Target: O-acetylhomoserine sulfhydrylase

Target sequence: MGTEATNTDEWRNPLAPARREILDRTRTIAMVGASPNPARASNFVATYLLSSTRYDVYFVNPFATEIFGRPVYKTLADLPVVPDLVDVFRKPADLPAVLDETLALGGVQTWWLQFGLWDAELARTAETAGVDVVMDLCVKVEHARFHGGLHLAGFDTGVISSRRRTA

Starting minibinder sequence: DEDEEDEEEELIIQLLHLLIDFKRFIEYIKEIADKGGSDDDEREIKMIFRMFKADFENFLEALRQ

The predicted pose of the binder on its target:
């Protein structure tokens, strides 16, 4: 007796309603591992966040100085604000250090690991410190899923909206 | 009728944005292929492809509404 299927490695992402709530409450996002290279996933995500959302977006990368004409900060500690959500595009080996930097800020609400990143032990550490975790999902994909076609007109295409034109 | 027309226009714009982004992705795949892919490059392409697949699926779902 006692062969119940309990497994401490059975971490599960929050369900869709909770992920929507995270994105709805977020105002500032720090993209850790943001890249000026158009061939990187982080660059596609940055393009979406800047063009299709109202988030205040900050870029963190120790090697870059500018992305889309915006400053790049070397570390999370260098940011001018404490971000609500830290969006991570770093290698798995870097994740412990990124979490330490995140927790040291005090006040980060969400630690979000992009596609291909999963670490249940670090996720439990973050949750113990009161930080919500999402892993192996894309902020761009999730935001578009919840705010889909209705907010694609947010590219400020006046051709679609007659109200904007008459203002 | 106007609400229907506005929804169709929004879907068309969504599709155009996806196609523009996808074209840029194809251009970057070609650049990586010209340099010779590494495991890191393959992983990045795979993750970007996952992103577009999900975006197109979201578009198809919206179209069926």
């Amino acid at each position: 007796m006692g062969t119940e299927a309990t497994n401490t490695d059975e971490w599960r992402n929050p369900l869709a309603p909770a992920r929507r709530e995270i994105l709805d409450r977020t105002r500032t996002i720090a993209m850790v591992g943001a890249s000026p290279n158009p061939a990187r996933a982080s660059n596609f995500v940055a393009t979406y966040l800047l063009s299709s959302t109202r988030y205040d977006v900050y870029f963190v990368n120790p090697f870059a100085t500018e992305i889309f004409g915006r400053p790049v900060y070397k570390t999370l500690a260098d940011l001018p604000v404490v971000p609500d959500l830290v969006d991570v595009f770093r290698k798995p080996a870097d994740l412990p250090a990124v979490l330490d930097e995140t927790l040291a800020l005090g006040g980060v609400q969400t630690w979000w690991l992009q596609f291909g990143l999963w670490d249940a032990e670090l996720a439990r550490t973050a949750e113990t410190a009161g930080v919500d975790v999402v892993m192996d999902l894309c902020v761009k994909v999730e935001h578009a899923r919840f705010h889909g076609g209705l907010h694609l007109a947010g590219f400020d295409t006046g051709v679609i909206s007659s109200r904007r034109r008459t203002a | 009728d106007e609400d229907e027309e506005d929804e169709e226009e929004e879907l068309i714009i969504q599709l155009l944005h996806l196609l523009i982004d996808f074209k840029r992705f194809i251009e970057y795949i070609k650049e990586i292929a010209d340099k010779g892919g590494s495991d890191d490059d393959e992983r990045e392409i795979k993750m970007i492809f996952r992103m577009f697949k999900a975006d197109f699926e979201n578009f198809l779902e919206a179209l069926r509404q």

All structures and binding outcomes here come from computed predictions of the interface, not from measurements.

## Mutant 1

Would swapping the parent sequence (the best binder so far) for its Glu10→His + Arg50→Ile mutant improve binding?

Prediction: No, it is a setback. Ile50 still rests against the target's Phe115 but cannot replace arginine's salt bridge to target Asp136, a plausible cost. Position 10 only grazes the target either way. The binder also shifts, gaining polar contacts through its Asp21 and Arg24 while losing some packing at its Ile48 and Phe52.

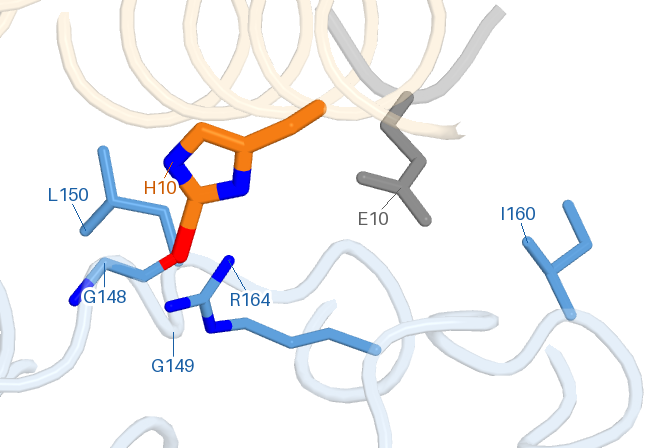
Glu10→His near target Gly148 and Leu150, with the old side chain gray, the new one orange and target residues blue. Dashes in these pictures mark polar contacts in a single prediction; some don't hold up in repeat predictions, and the text doesn't count them.

## Mutant 2

Is the binder worse after Asp40→Glu + Met47→Asn + Ala54→Leu?

Prediction: No, it binds better, and this becomes the parent sequence. On the second helix, alanine at 54 touches only target Val141, whereas leucine also reaches Phe115. Asn47 keeps methionine's contact with that ring, and Glu40 makes no lasting contact. Fuller hydrophobic packing may explain the gain, though no mutation is tested alone.

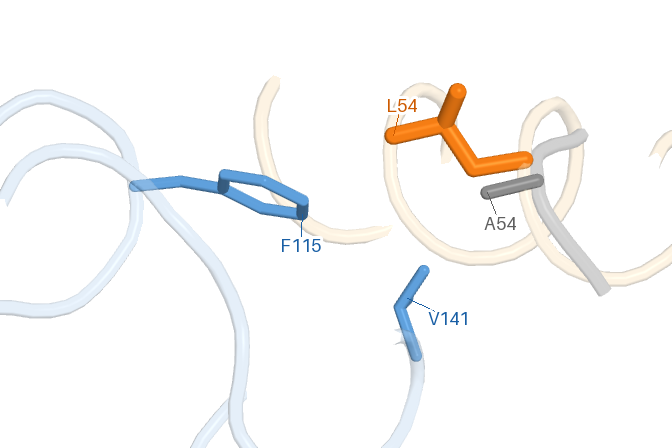
Ala54→Leu with target Phe115 and Val141.

## Mutant 3

What impact does Glu2→Gln + Asp6→Glu + Glu7→Gln have on binding strength?

Prediction: It is essentially unaffected, so the parent stays. Position 6 loses its contact with target Ser162, and position 7 its faint touch on Ile160. The start of the first helix seems to contribute little.

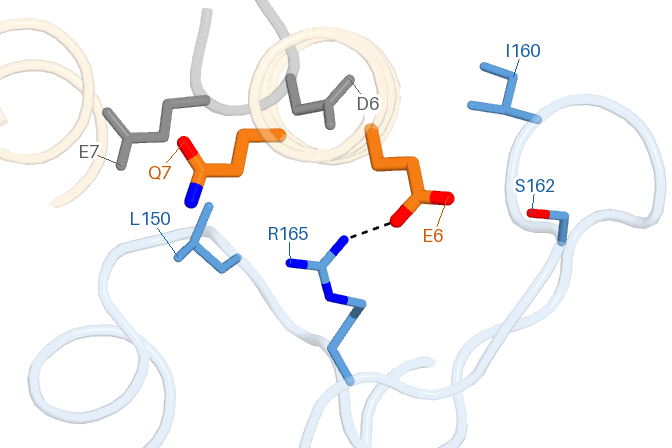
Asp6→Glu and Glu7→Gln near target Ile160 and Ser162.

## Mutant 4

Does Glu9→Asp + Ile48→Phe + Arg50→Asn raise, lower or preserve binding?

Prediction: It lowers it sharply, leaving no reliable bound model. In the parent, Glu9 is free of the target, but Ile48 fits against target Arg40, Ala41 and Phe44, where a bulky ring may not fit. Asn50 also lacks the charge to pair with target Asp136. Either change could be responsible.

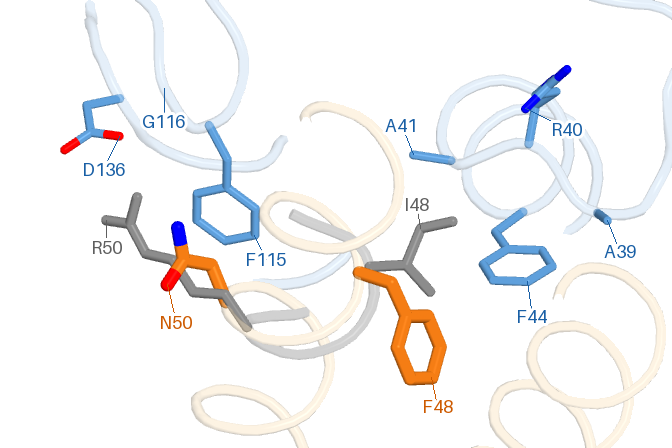
Ile48→Phe and Arg50→Asn with target Arg40, Phe44, Phe115 and Asp136.

## Mutant 5

If we make Glu9→Lys, do we lose affinity?

Prediction: No, affinity is kept, and the parent is unchanged. Neither side chain holds a contact with the target, which probably explains why reversing the charge is tolerated.

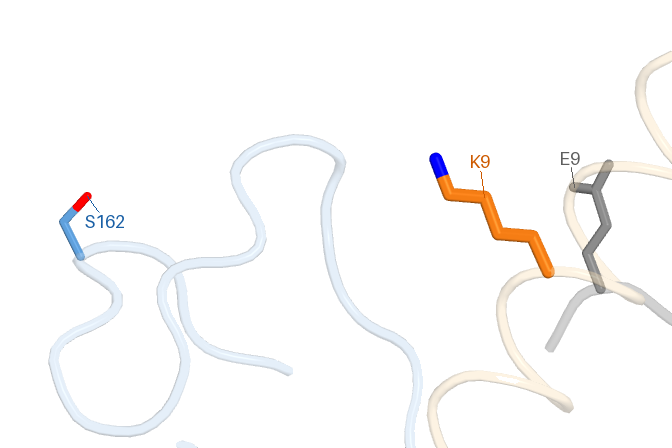
Glu9→Lys near target Ser162.

## Mutant 6

Would replacing the parent with the Asp6→Glu + Glu44→Asp mutant be an improvement?

Prediction: No, binding weakens. The binder's Glu44 hydrogen-bonds to the backbone of target Ala41. Aspartate, one carbon shorter, loses that bond, although it forms a salt bridge with target Arg40. Since Asp6→Glu also appears in the neutral mutant 3, position 44 is the likelier cause.

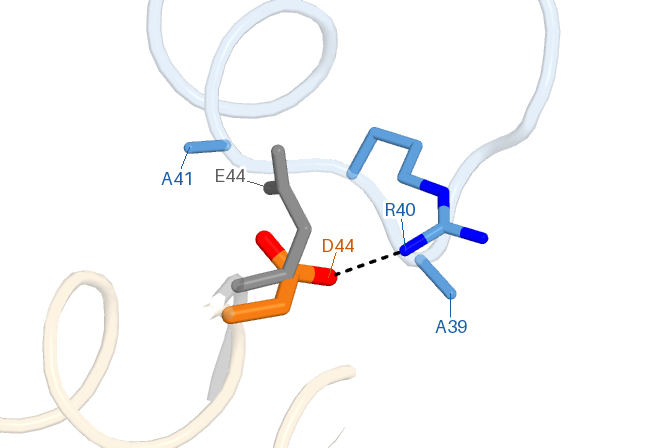
Glu44→Asp with target Arg40 and Ala41.

## Mutant 7

Does Asn47→Leu + Arg50→Tyr + Met51→Ile make a worse binder than the parent?

Prediction: Yes, far worse, with no dependable placement on the target. Tyrosine cannot supply Arg50's salt bridge, and branched isoleucine may fit poorly where flexible Met51 lies against target Phe44, Lys140 and Val141. The effect of Leu47, at a position facing target Phe115, cannot be separated out.

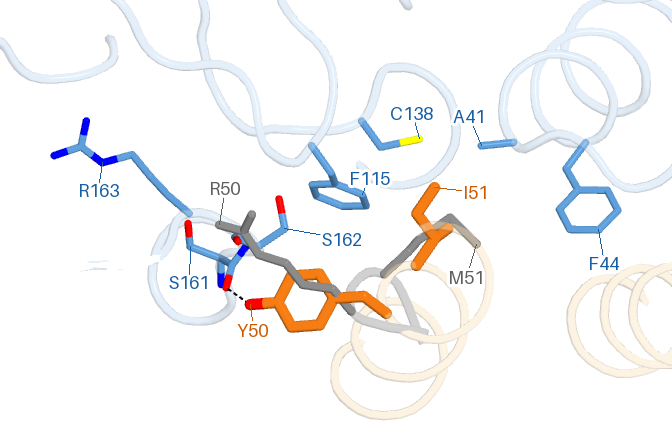
Met51→Ile and Arg50→Tyr with target Phe44, Phe115 and Cys138.

## Mutant 8

How does Glu7→Thr + Phe25→Lys + Glu44→Ala affect binding strength?

Prediction: It decreases greatly, and the complex cannot be modelled with confidence. Position 7 is peripheral, but Lys25 puts a charge where the parent has a ring against target Phe44. Ala44 has no side-chain group to hydrogen-bond with target Ala41. Both losses could matter.

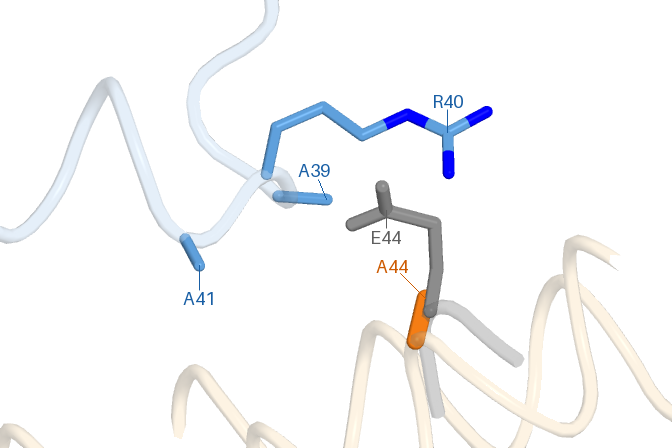
Glu44→Ala with target Ala39, Arg40 and Ala41.

## Mutant 9

Consider Glu2→Ala + Met51→Asp + Asn58→Arg: does binding rise, fall or hold?

Prediction: It falls steeply, and no trustworthy pose emerges. Asp51 brings a charge to a largely hydrophobic contact, where shedding water would be costly. Asn58 hydrogen-bonds to the backbone of target Val141 and lies against Arg145, which might repel an arginine. Glu2 has no contact to lose.

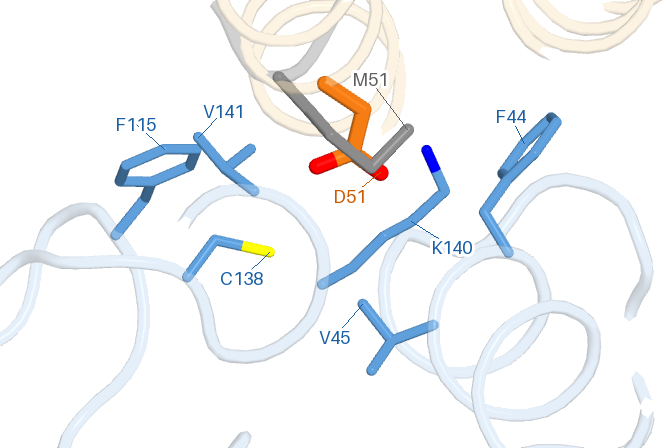
Met51→Asp, laid onto the parent's pose, with target Phe44, Lys140 and Val141.

## Mutant 10

Does Phe52→Leu cost us affinity?

Prediction: No, we gain it, and this is the new parent. Leucine only brushes target Phe44, which phenylalanine leans on, and the binder repositions. Its Asp21 gains a salt bridge to target Lys140, and its Arg24 hydrogen-bonds to target Asn43 and Thr47. The smaller side chain may let the first helix settle in, though similar new contacts do not rescue mutant 1.

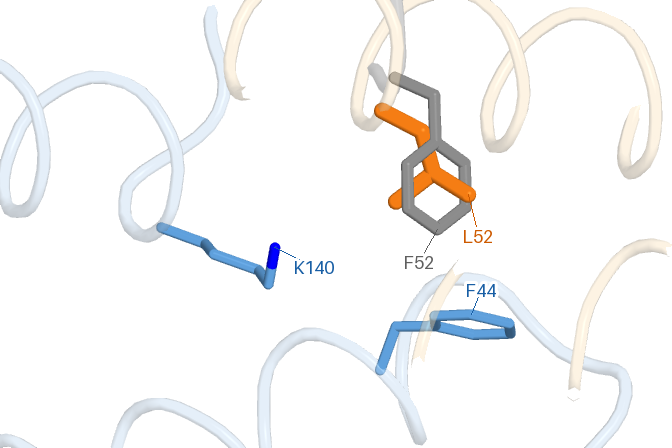
Phe52→Leu with target Phe44 and Lys140.

## Mutant 11

Would exchanging the parent for the Glu40→Asp mutant improve binding?

Prediction: No, it is a lateral move, and Glu40 stays. In the current parent, the binder's Glu40 forms a salt bridge with target Arg40. Aspartate loses it as the pose adjusts, suggesting that this bridge is dispensable.

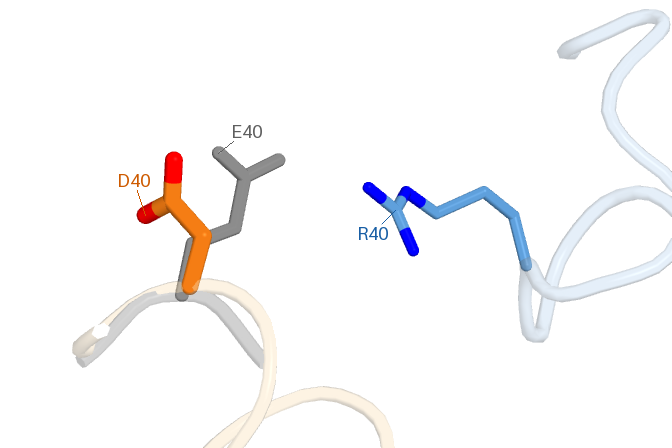
Glu40→Asp with target Arg40.

## Mutant 12

Is binding poorer after Met51→Gln + Gln65→Tyr?

Prediction: Yes, it is poorer. Gln51 hydrogen-bonds to target Lys140 and the Ala41 backbone, but gives up methionine's packing on Phe44 and Val141 as the binder moves. Polar bonds seem not to repay that loss, although the binder's last residue also loses a faint contact with target Phe155.

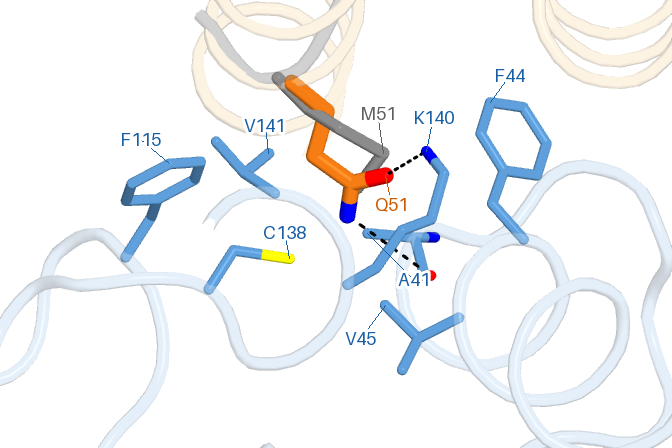
Met51→Gln with target Ala41, Phe44, Lys140 and Val141.

## Mutant 13

What does Phe49→Ser + Ala62→Ser do to binding strength?

Prediction: It increases, making this the parent sequence. Position 49 has no stable target contact before or after, and Ser62 loses alanine's contact with target Gly149. The contacts do not explain this gain.

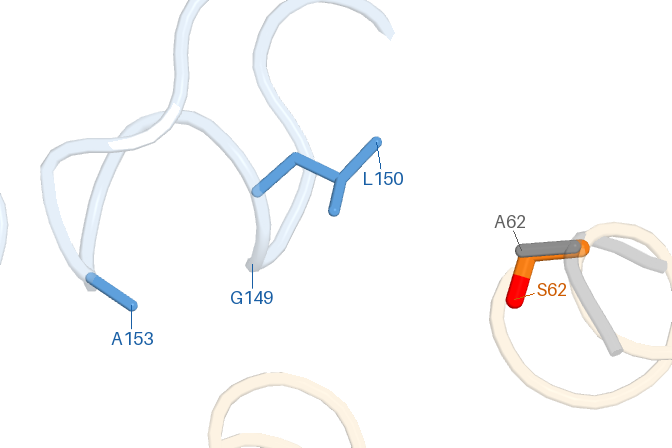
Ala62→Ser near target Gly149, Leu150 and Ala153.

## Mutant 14

Does Asp6→Lys strengthen, weaken or preserve binding?

Prediction: It preserves it, and the parent is retained. The pose changes, but neither side chain engages the target, so charge here appears unimportant.

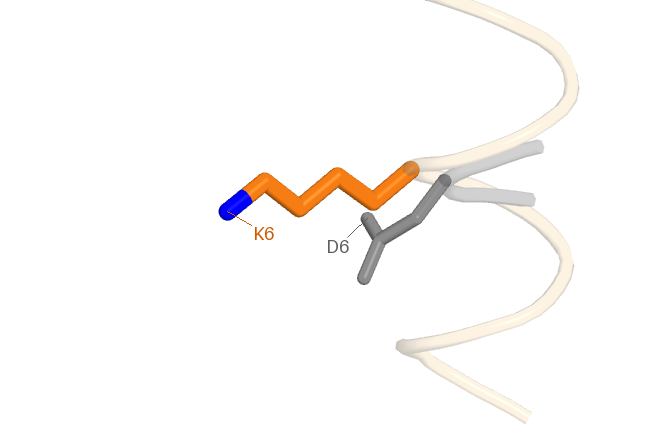
Asp6→Lys, with the old binder laid onto the new pose and no target residue close enough to draw.

## Mutant 15

If we make Glu7→His + Tyr28→Phe, does affinity drop?

Prediction: No, it holds about level, and the parent stays. Position 7 remains clear of the target. Phe28 rests on target Ala39 as tyrosine does, so the hydroxyl seems unnecessary.

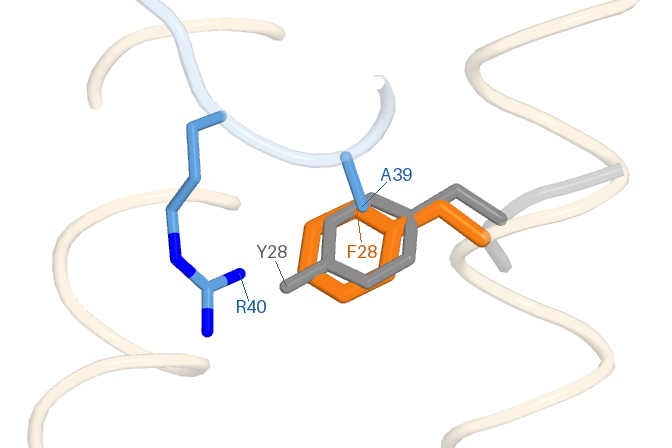
Tyr28→Phe with target Ala39 and Arg40.

## Mutant 16

Would the Gln14→Met + Leu16→Lys + Glu44→Ser mutant be a step up from the parent?

Prediction: No, it is a large setback. Ser44 hydrogen-bonds to the backbone of target Ala39 instead of Ala41 and no longer lies against Arg40. The binder shifts, and its Met51 leaves target Cys138. Met14 gains packing on target Gly148, while position 16 stays out of contact. Shortening residue 44 is again a suspect, though not isolated.

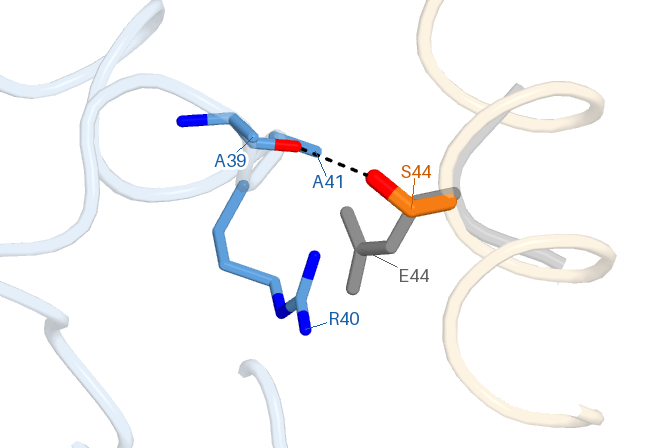
Glu44→Ser with target Ala39, Arg40 and Ala41.

## The final design

Mutant 13 is the best overall, predicted to bind far better than the start, with a confidently modelled interface. It carries Asp40→Glu + Met47→Asn + Phe49→Ser + Phe52→Leu + Ala54→Leu + Ala62→Ser.

Final sequence: DEDEEDEEEELIIQLLHLLIDFKRFIEYIKEIADKGGSDEDEREIKNISRMLKLDFENFLESLRQ

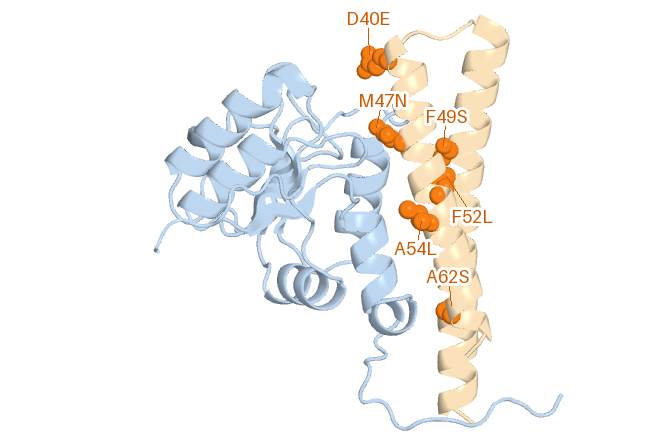
The final complex, with the target pale blue, the binder pale orange and side chains that differ from the start as orange spheres.

## What this target wants

The predictions favor a hydrophobic center on the binder's second helix: Ile48 and flexible Met51 against target Ala41 and Phe44, and Leu54 across target Phe115 and Val141. At binder position 52, they prefer leucine to phenylalanine.

Around that center, they favor long, charged binder side chains: Glu44 reaching the target's Ala41 backbone, and Arg50 pairing with target Asp136. The final model also has binder Asp21 and Asp55 pairing with target Lys140, binder Asp41 pairing with target Arg40, and binder Arg24 bonding to target Asn43 and Thr47, though these binder residues are never mutated.

The predictions argue against shortening binder Glu44 or replacing Arg50 or Met51. Every such mutant fares worse, always with other mutations present. Binder positions 6, 7 and 9 appear tolerant, and either tyrosine or phenylalanine serves at 28.